Q: The target is the stress-response A/B barrel domain-containing protein from Actinomycetes. The sequence may be one domain of it.

Target sequence: MTVHMGMLTLVETSTLADRESIRDGLEALVGVVPGLEKADVHFDLGLKDGNAALVFAMTFDSEESWRGYGAHPAHVAVIQERIAPVLASKSFVQIDGPLA

Starting antibody Fv, numbered sequentially along each chain: VH: EVQLVESGGGLVQPGGSLRLSCAASGFADTTLFDHWVRQAPGKGLEWVAVIDRVMDETAYADSVKGRFTISADTSKNTAYLQMNSLRAEDTAVYYCARAEPSLDYTLAYWGQGTLVTVSS VL: DIQMTQSPSSLSASVGDRVTITCRASQDVSKYNAWYQQKPGKAPKLLIYSADKRPSGVPSRFSGSGSGTDFTLTISSLQPEDFATYYCQQLFWVPYTFGQGTKVEIK

Predicted complex (target, then binder):
Amino acid sequence: MTVHMGMLTLVETSTLADRESIRDGLEALVGVVPGLEKADVHFDLGLKDGNAALVFAMTFDSEESWRGYGAHPAHVAVIQERIAPVLASKSFVQIDGPLA
Amino acid sequence: EVQLVESGGGLVQPGGSLRLSCAASGFADTTLFDHWVRQAPGKGLEWVAVIDRVMDETAYADSVKGRFTISADTSKNTAYLQMNSLRAEDTAVYYCARAEPSLDYTLAYWGQGTLVTVSS
Amino acid sequence: DIQMTQSPSSLSASVGDRVTITCRASQDVSKYNAWYQQKPGKAPKLLIYSADKRPSGVPSRFSGSGSGTDFTLTISSLQPEDFATYYCQQLFWVPYTFGQGTKVEIK
Repeated sequence: MTVHMGMLTLVETSTLADRESIRDGLEALVGVVPGLEKADVHFDLGLKDGNAALVFAMTFDSEESWRGYGAHPAHVAVIQERIAPVLASKSFVQIDGPLA
Repeated sequence: EVQLVESGGGLVQPGGSLRLSCAASGFADTTLFDHWVRQAPGKGLEWVAVIDRVMDETAYADSVKGRFTISADTSKNTAYLQMNSLRAEDTAVYYCARAEPSLDYTLAYWGQGTLVTVSS
Repeated sequence: DIQMTQSPSSLSASVGDRVTITCRASQDVSKYNAWYQQKPGKAPKLLIYSADKRPSGVPSRFSGSGSGTDFTLTISSLQPEDFATYYCQQLFWVPYTFGQGTKVEIK
């Protein structure tokens, strides 16, 4: 299993609704994107200034499934419509899964 | 009036390298997916690579994987294709193309192409 | 990789004829099919997206149909300017493969 994890920092003008839209979009990809087993999306608690706004972990049955996910049309729509308008910065890692 | 202009093609020996550029103008900031598509002389279209300029996700055709690298410079509205370890079968016209969100991310915009010739 | 197989490889037709070109995917690609027209020396032009939708500016004589593995491009009344090569593409899963092309020649 391959887990693709990311932290997204959003622009100052972003709202809770923007974070919810991103979460809902990413979660909805399960059952649509081949080999995507699980989508875990969580919002930052706000305990420290400068933290990212949210973290996601997308769990795939294989590295091949992850390589197809990036340009899958459903994922492309989430990026274009929900993430791009509010994204300030990002950081990613791919690790062996599953997460516990 | 949107425009894509490729540059950087030319004659190169096998094993050599070239970097192609695709300069975009007139596009809304919402067009975020750039593709490279090539066409060998007298042959059909072959998809080569894509980049998402938001999440930096890339994908490649198997024929170029490990040898070609797609990248983008958002501040210059330019995509690049770094081509290393070139082979004779890489000889083609290279088009850049851009996906249109309102057309379900199909390749609505194309440049006129730049010729790469790999010959000893 | 998903293979896209076009048929026929070439055809010859008269102005006014109905022309049909087919494309078969080696796997289910849902509606993620596009068709392109290419004239000699020019870049491809998008004709059909999402299997059956036509961008503005594309003449209504062009139509697409299909879903899953079987897709069709139809030109209802061939015009002299429709002399070109036509390509199908799947956009479901990388690599985003094209068909081998269909050359349409005017008699």

Every structure and outcome discussed here is computed by a model; none has been measured. Trial 1 makes two heavy-chain replacements, V54G in CDR-H2 and Y105L in CDR-H3. V54 packs against target I79 and A84 and has a backbone H-bond to target K90. Y105 packs against target V76, A77 and Q80 and H-bonds to target E81. What happens?

A: The pair is predicted to strongly destabilize the complex, so the starting design remains the baseline. The model gives no reliable placement for either new residue. Glycine has no side chain to fill the space beside I79 and A84, and leucine cannot H-bond to E81. Either loss may contribute, and the trial cannot separate them.

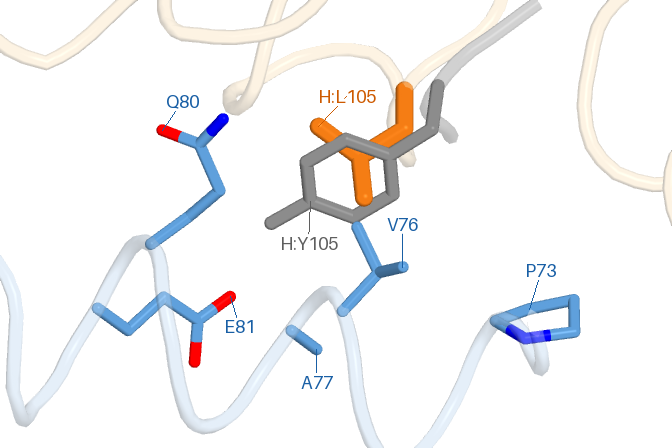
Heavy-chain Y105L, with the old side chain in gray, the new one in orange and target residues P73, V76, A77, Q80 and E81 in blue. In every panel, a dashed line is a polar contact in that particular model; the text follows the consensus of the predictions, so the two can differ.

Q: Trial 2 combines heavy-chain E57Q in CDR-H2 with light-chain W93L in CDR-L3. E57 packs against target G70, while W93 lies across target P34, S65, G68 and H72.

A: Together they are predicted to strongly destabilize the complex, and the baseline stands. Neither new side chain has a trustworthy position. Leucine is smaller than tryptophan and may cover less of that patch, but E57Q could be equally responsible.

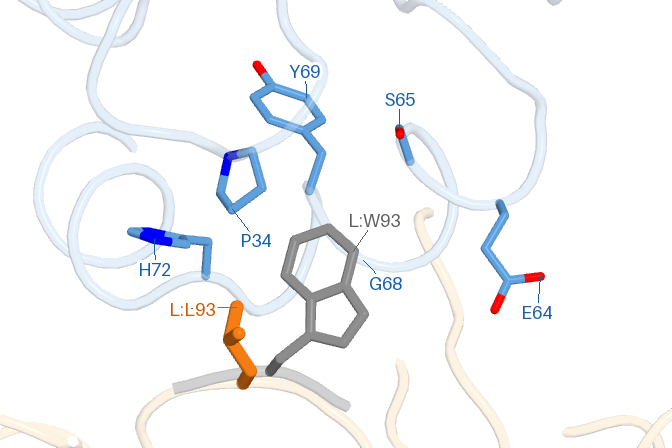
Light-chain W93L beside target residues P34, E64, S65, G68, Y69 and H72.

Q: Trial 3 pairs heavy-chain T30P in CDR-H1 with light-chain F92M in CDR-L3. The backbone of T30 H-bonds to target Q80, and F92 packs against target P34.

A: This is another pair predicted to strongly destabilize the complex, and it is not carried forward. The new contacts cannot be read with confidence. Methionine gives up phenylalanine's aromatic ring next to P34, yet nothing here shows which replacement does the harm.

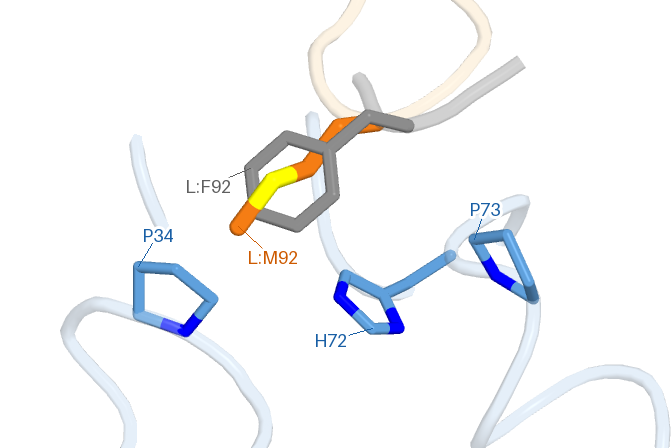
Light-chain F92M beside target residues P34, H72 and P73.

Q: Trial 4 makes one replacement, heavy-chain V54A. In the baseline, V54 still packs against target I79 and A84, with its backbone H-bond to target K90.

A: On its own, V54A is predicted to destabilize the complex, plainly but less severely than the pairs so far. V54 stays. The model does not settle where A54 sits, but alanine is smaller and probably offers less hydrophobic surface to I79 and A84.

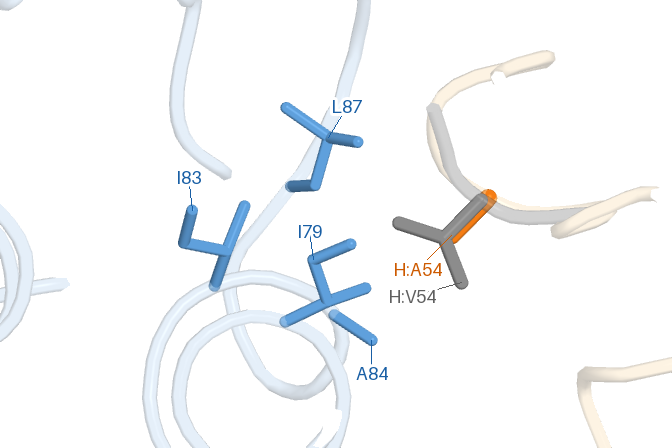
Heavy-chain V54A beside target residues I79, I83, A84 and L87.

Q: Trial 5 joins heavy-chain P101K in CDR-H3 with light-chain F92S. P101 packs against target Q80, and F92 against target P34.

A: The pair is predicted to stabilize the complex clearly, so K101 and S92 enter the baseline. The backbone of K101 H-bonds to target Q80 and its side chain packs against target E81, where opposite charges plausibly help. S92 makes only marginal contact with target H72 and P73. The share owed to each replacement is unknown.

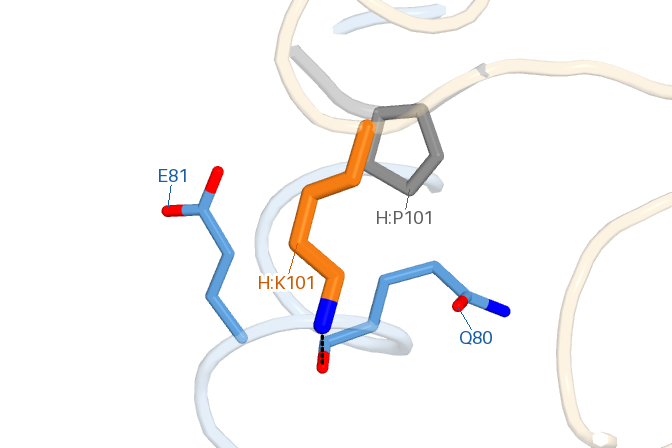
Heavy-chain P101K beside target residues Q80 and E81.

Q: Trial 6 stays on the light chain, with Y32F in CDR-L1 and V94F in CDR-L3. Y32 packs against target P73; V94 just grazes target R67, G68 and A71.

A: These two are predicted to strongly destabilize the complex, and the baseline keeps Y32 and V94. Neither phenylalanine is placed reliably. F94 is much bulkier than valine and may crowd the target, though the loss of the Y32 hydroxyl could matter as well.

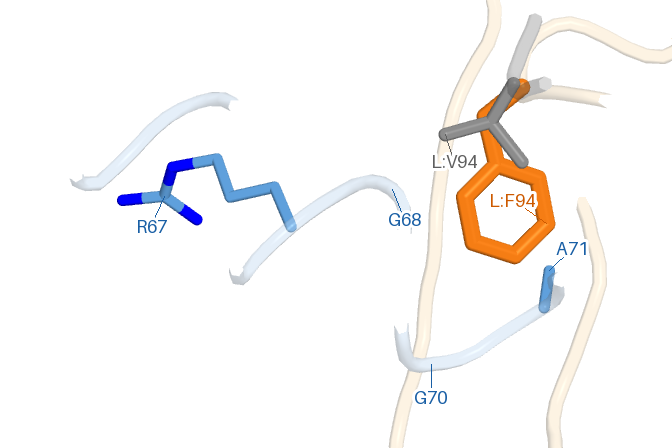
Light-chain V94F beside target residues R67, G68, G70 and A71.

Q: Trial 7 makes heavy-chain replacements L32Q in CDR-H1 and V54I in CDR-H2. L32 now has only slight contact with target Q80. V54 packs against target I79 and A84, and its backbone H-bonds to target K90.

A: The complex is predicted to be strongly destabilized, and both originals are kept. No dependable contacts emerge for Q32 or I54. Isoleucine is only a little larger than valine, so the contacts do not explain so large a loss, and the two effects stay tangled.

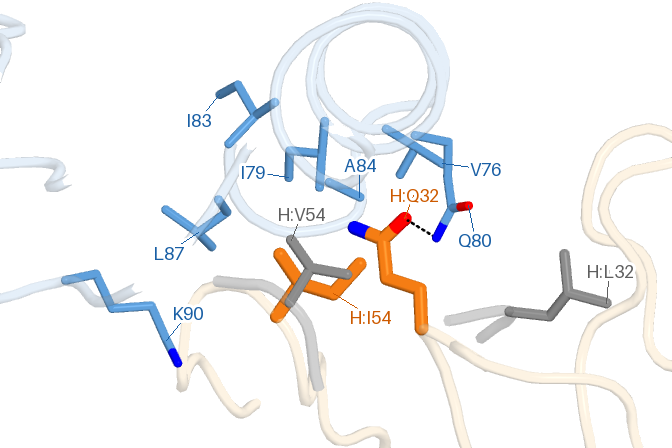
Heavy-chain V54I and L32Q beside target residues V76, I79, Q80, I83, A84, L87 and K90.

Q: Trial 8 puts heavy-chain Y105L together with light-chain Y96W in CDR-L3. Y105 packs against target V76, A77 and Q80 and H-bonds to target E81. Y96 packs against target A71 and its side chain H-bonds to that residue's backbone.

A: This combination is predicted to strongly destabilize the complex, leaving the baseline as it is. The modelled positions of L105 and W96 are too uncertain to interpret. L105 cannot supply the H-bond to E81, a likely cost, but this trial alone does not clear W96.

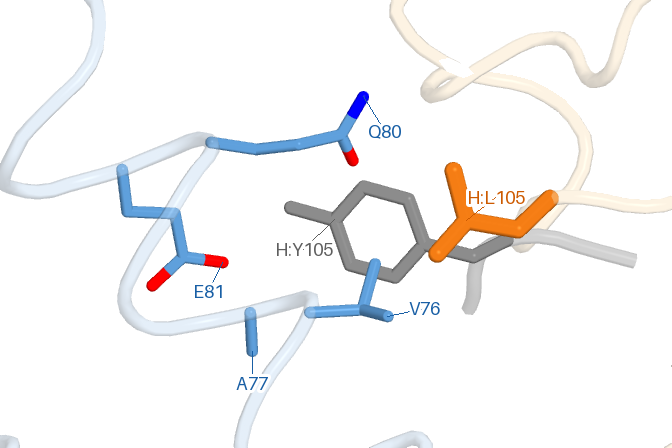
Heavy-chain Y105L beside target residues V76, A77, Q80 and E81.

Q: Trial 9 takes heavy-chain M55D in CDR-H2 with light-chain Y96M. M55 packs against target L8, F56, I79, I83 and F92; Y96 has the same A71 contacts as before.

A: Again the pair is predicted to strongly destabilize the complex, and neither is kept. The new residues have no clear placement. A charged aspartate is a poor match for the hydrophobic target residues around M55, which is a probable cause, though M96 may add to the loss.

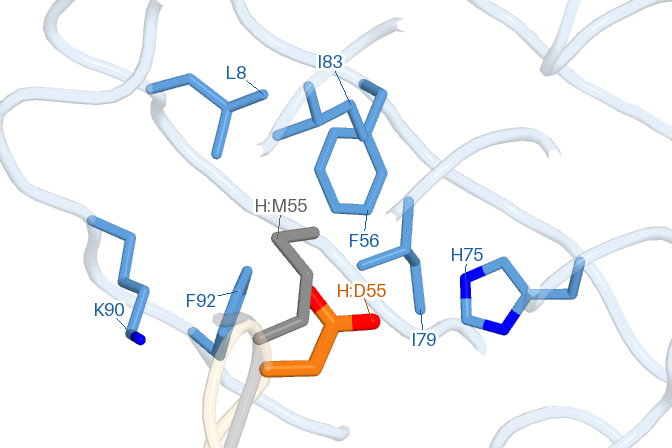
Heavy-chain M55D beside target residues L8, F56, H75, I79, I83, K90 and F92.

Q: Trial 10 tests light-chain Y96W alone, with Y96 still packing against target A71 and H-bonding to its backbone.

A: Y96W is predicted to stabilize the complex strongly, and W96 joins the baseline. It still packs against A71 but loses the H-bond. Its larger nonpolar surface may help, although these contacts do not account for the size of the gain. Elsewhere, light-chain L91 now packs against target P73, and heavy-chain D56 packs against target K90. The result also makes L105 the likelier culprit in trial 8.

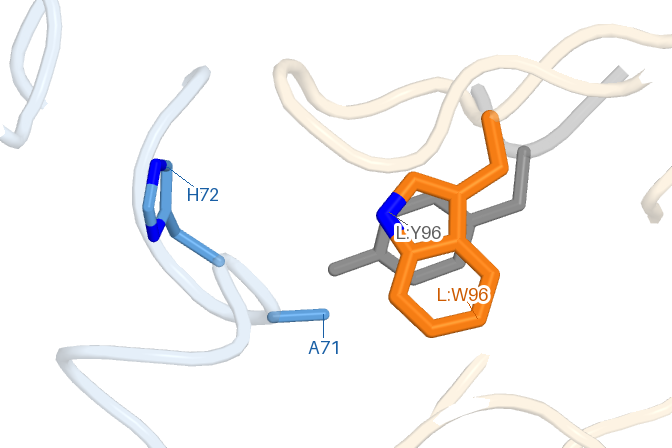
Light-chain Y96W beside target residues A71 and H72.

Q: Trial 11 is heavy-chain Y105H alone. Y105 now packs against target P73, V76, A77, Q80 and E81, and H-bonds to E81.

A: Y105H is predicted to destabilize the complex, so Y105 remains. H105 keeps the E81 H-bond and its packing against P73, V76 and A77, but no longer packs against Q80 or E81. Histidine's smaller ring probably covers less of the target, and the H-bond alone does not make up for it.

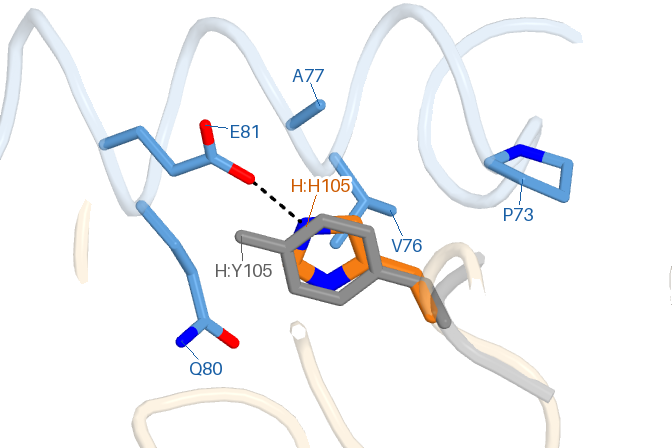
Heavy-chain Y105H beside target residues P73, V76, A77, Q80 and E81.

Q: Trial 12 changes two light-chain residues, Y32I and W93N. Y32 packs against target H72 and P73, and W93 against target P34, E64 and S65.

A: The two are predicted to strongly destabilize the complex, and the baseline is unchanged. I32 holds no steady contact with the target, and N93 has only a faint one with P34. Lost packing at both positions is the probable reason, with no way to divide the blame.

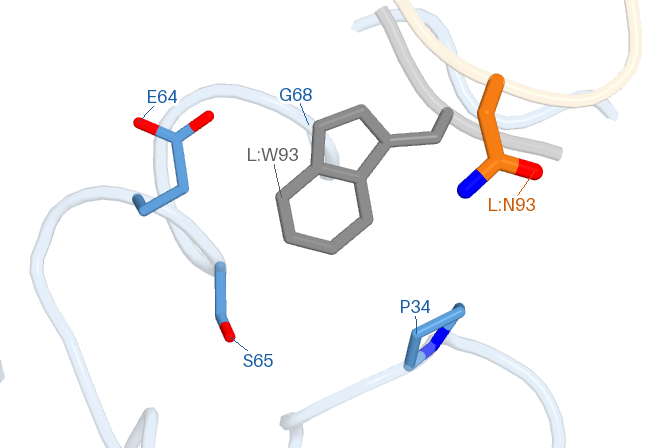
Light-chain W93N beside target residues P34, E64, S65 and G68.

Q: Trial 13 is heavy-chain F33L in CDR-H1. F33 packs against target V76, I79 and Q80.

A: The replacement is predicted to destabilize the complex, and F33 is retained. L33 still meets V76 and Q80 but loses I79. Leucine is smaller and lacks the aromatic ring, which likely weakens the packing, even though heavy-chain M55 and E57 pick up some contacts nearby.

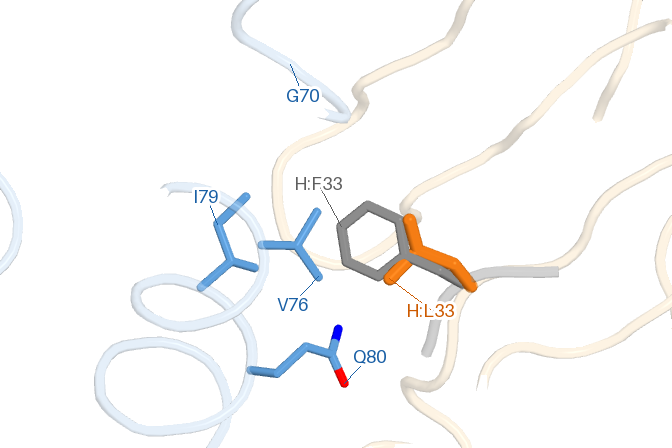
Heavy-chain F33L beside target residues G70, V76, I79 and Q80.

Q: Trial 14 returns to heavy-chain position 54 with V54F. V54 packs against target I79 and A84, and its backbone H-bonds to target K90.

A: V54F is predicted to destabilize the complex, and V54 stays. F54 actually adds packing against I83 and L87 and keeps the H-bond. Meanwhile F33 loses Q80, M55 loses I83 and D56 loses its packing against K90. Perhaps the extra bulk disturbs these neighbors.

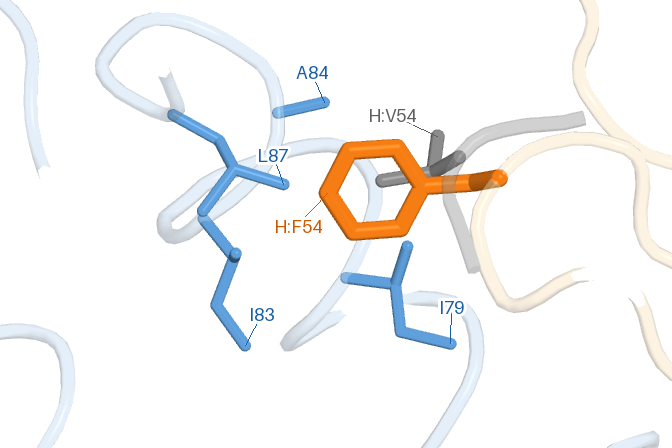
Heavy-chain V54F beside target residues I79, I83, A84 and L87.

Q: Trial 15 combines heavy-chain L32V with light-chain W96I. L32 packs against target Q80, and W96 against target A71.

A: The complex is predicted to be essentially unchanged in stability, so neither is adopted. V32 has a backbone H-bond to Q80, while I96 hardly meets A71. Both replacements remain nonpolar, which may be why they are tolerated, but opposing effects could also be canceling.

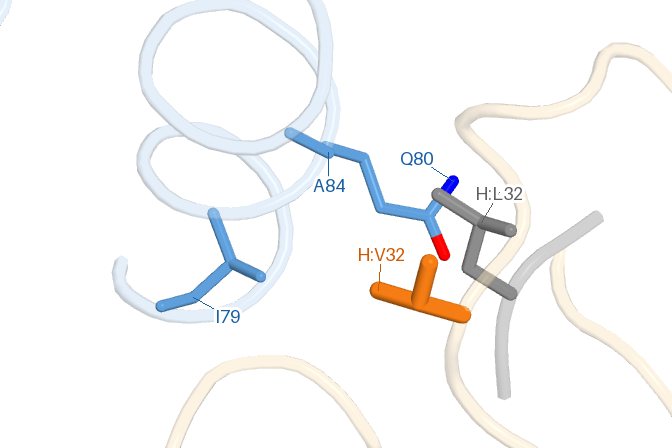
Heavy-chain L32V beside target residues I79, Q80 and A84.

Q: Trial 16 makes light-chain W93L and V94T together. W93 packs against target P34, E64 and S65. V94 packs against target G68 and A71 and shares a backbone-to-backbone H-bond with G68.

A: This pair is predicted to stabilize the complex clearly, and L93 and T94 enter the baseline. L93 packs against G68 instead. T94 keeps the backbone H-bond, and its polar side chain adds H-bonds to the backbone of R67 and G68, a plausible source of the gain. One drawback is light-chain D1, which now sits near the like-charged E64. The contribution of L93 is not isolated.

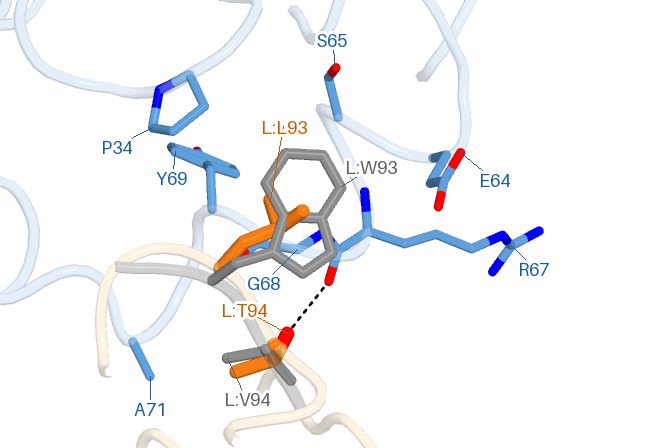
Light-chain V94T and W93L beside target residues P34, E64, S65, R67, G68, Y69 and A71.

Q: Trial 17 is light-chain T94E, replacing the threonine whose side chain H-bonds to the backbone of target R67 and G68.

A: T94E is predicted to make no real difference to the complex, and T94 is kept. E94 gives up those side-chain H-bonds but gains one to the backbone of A71, along with packing against G70 and A71. One set of polar contacts seems to replace another.

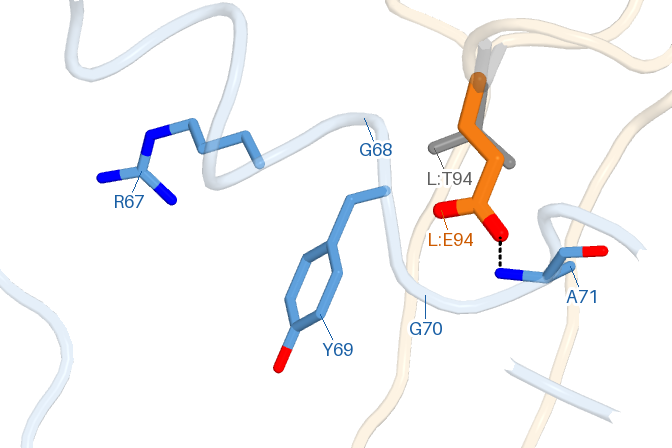
Light-chain T94E beside target residues R67, G68, Y69, G70 and A71.

Q: Which design is best overall?

A: It is the baseline from trial 16, carrying heavy-chain K101 and light-chain S92, L93, T94 and W96. Compared with the start, it is predicted to be strongly stabilized.

Final design: VH: EVQLVESGGGLVQPGGSLRLSCAASGFADTTLFDHWVRQAPGKGLEWVAVIDRVMDETAYADSVKGRFTISADTSKNTAYLQMNSLRAEDTAVYYCARAEKSLDYTLAYWGQGTLVTVSS VL: DIQMTQSPSSLSASVGDRVTITCRASQDVSKYNAWYQQKPGKAPKLLIYSADKRPSGVPSRFSGSGSGTDFTLTISSLQPEDFATYYCQQLSLTPWTFGQGTKVEIK

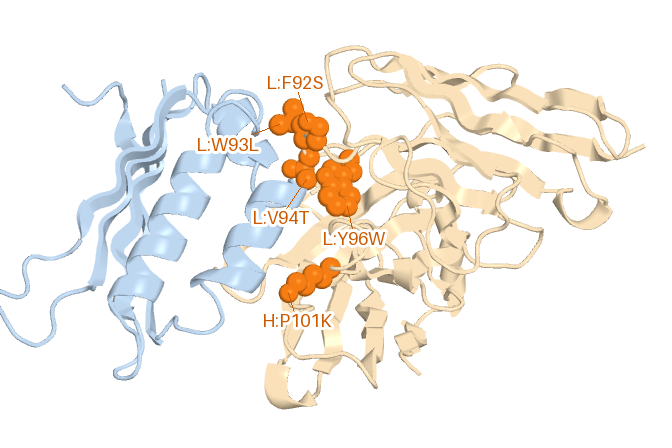
The whole final complex, with the target in pale blue, the binder in pale orange and the side chains that differ from the start as orange spheres.

Q: What does this target want from a binder?

A: The predictions favor a heavy chain that fits closely over the target's V76, I79 and Q80, with its charges matched at the edges. Position 105 wants tyrosine, for both its ring and its H-bond to E81: histidine alone is worse, and leucine fails in both pairs that include it. Position 33 wants phenylalanine over leucine. Position 54 wants valine, since alanine and phenylalanine each do worse alone. At 55, a nonpolar side chain such as methionine suits the hydrophobic surroundings, though aspartate was tested only in a pair. Lysine at 101 suits nearby E81, but it arrived together with S92.

On the light chain, position 96 favors a large nonpolar residue. Tryptophan clearly beats tyrosine, while isoleucine is tolerated alongside heavy-chain V32. Position 94 favors a side chain that can H-bond to the target's backbone, and threonine and glutamate serve about equally. Leucine at 93 works beside T94, yet it was part of a failed pair earlier, so its value may depend on context. Tyrosine at 32 is the safer choice, because phenylalanine and isoleucine appear only in failed pairs.

What to avoid is shrinking or overfilling position 54, trimming the aromatic residues at heavy-chain 33 and 105, and, more tentatively, placing charge at 55. Heavy-chain T30P and E57Q remain unresolved, as each was tried only in a failed pair.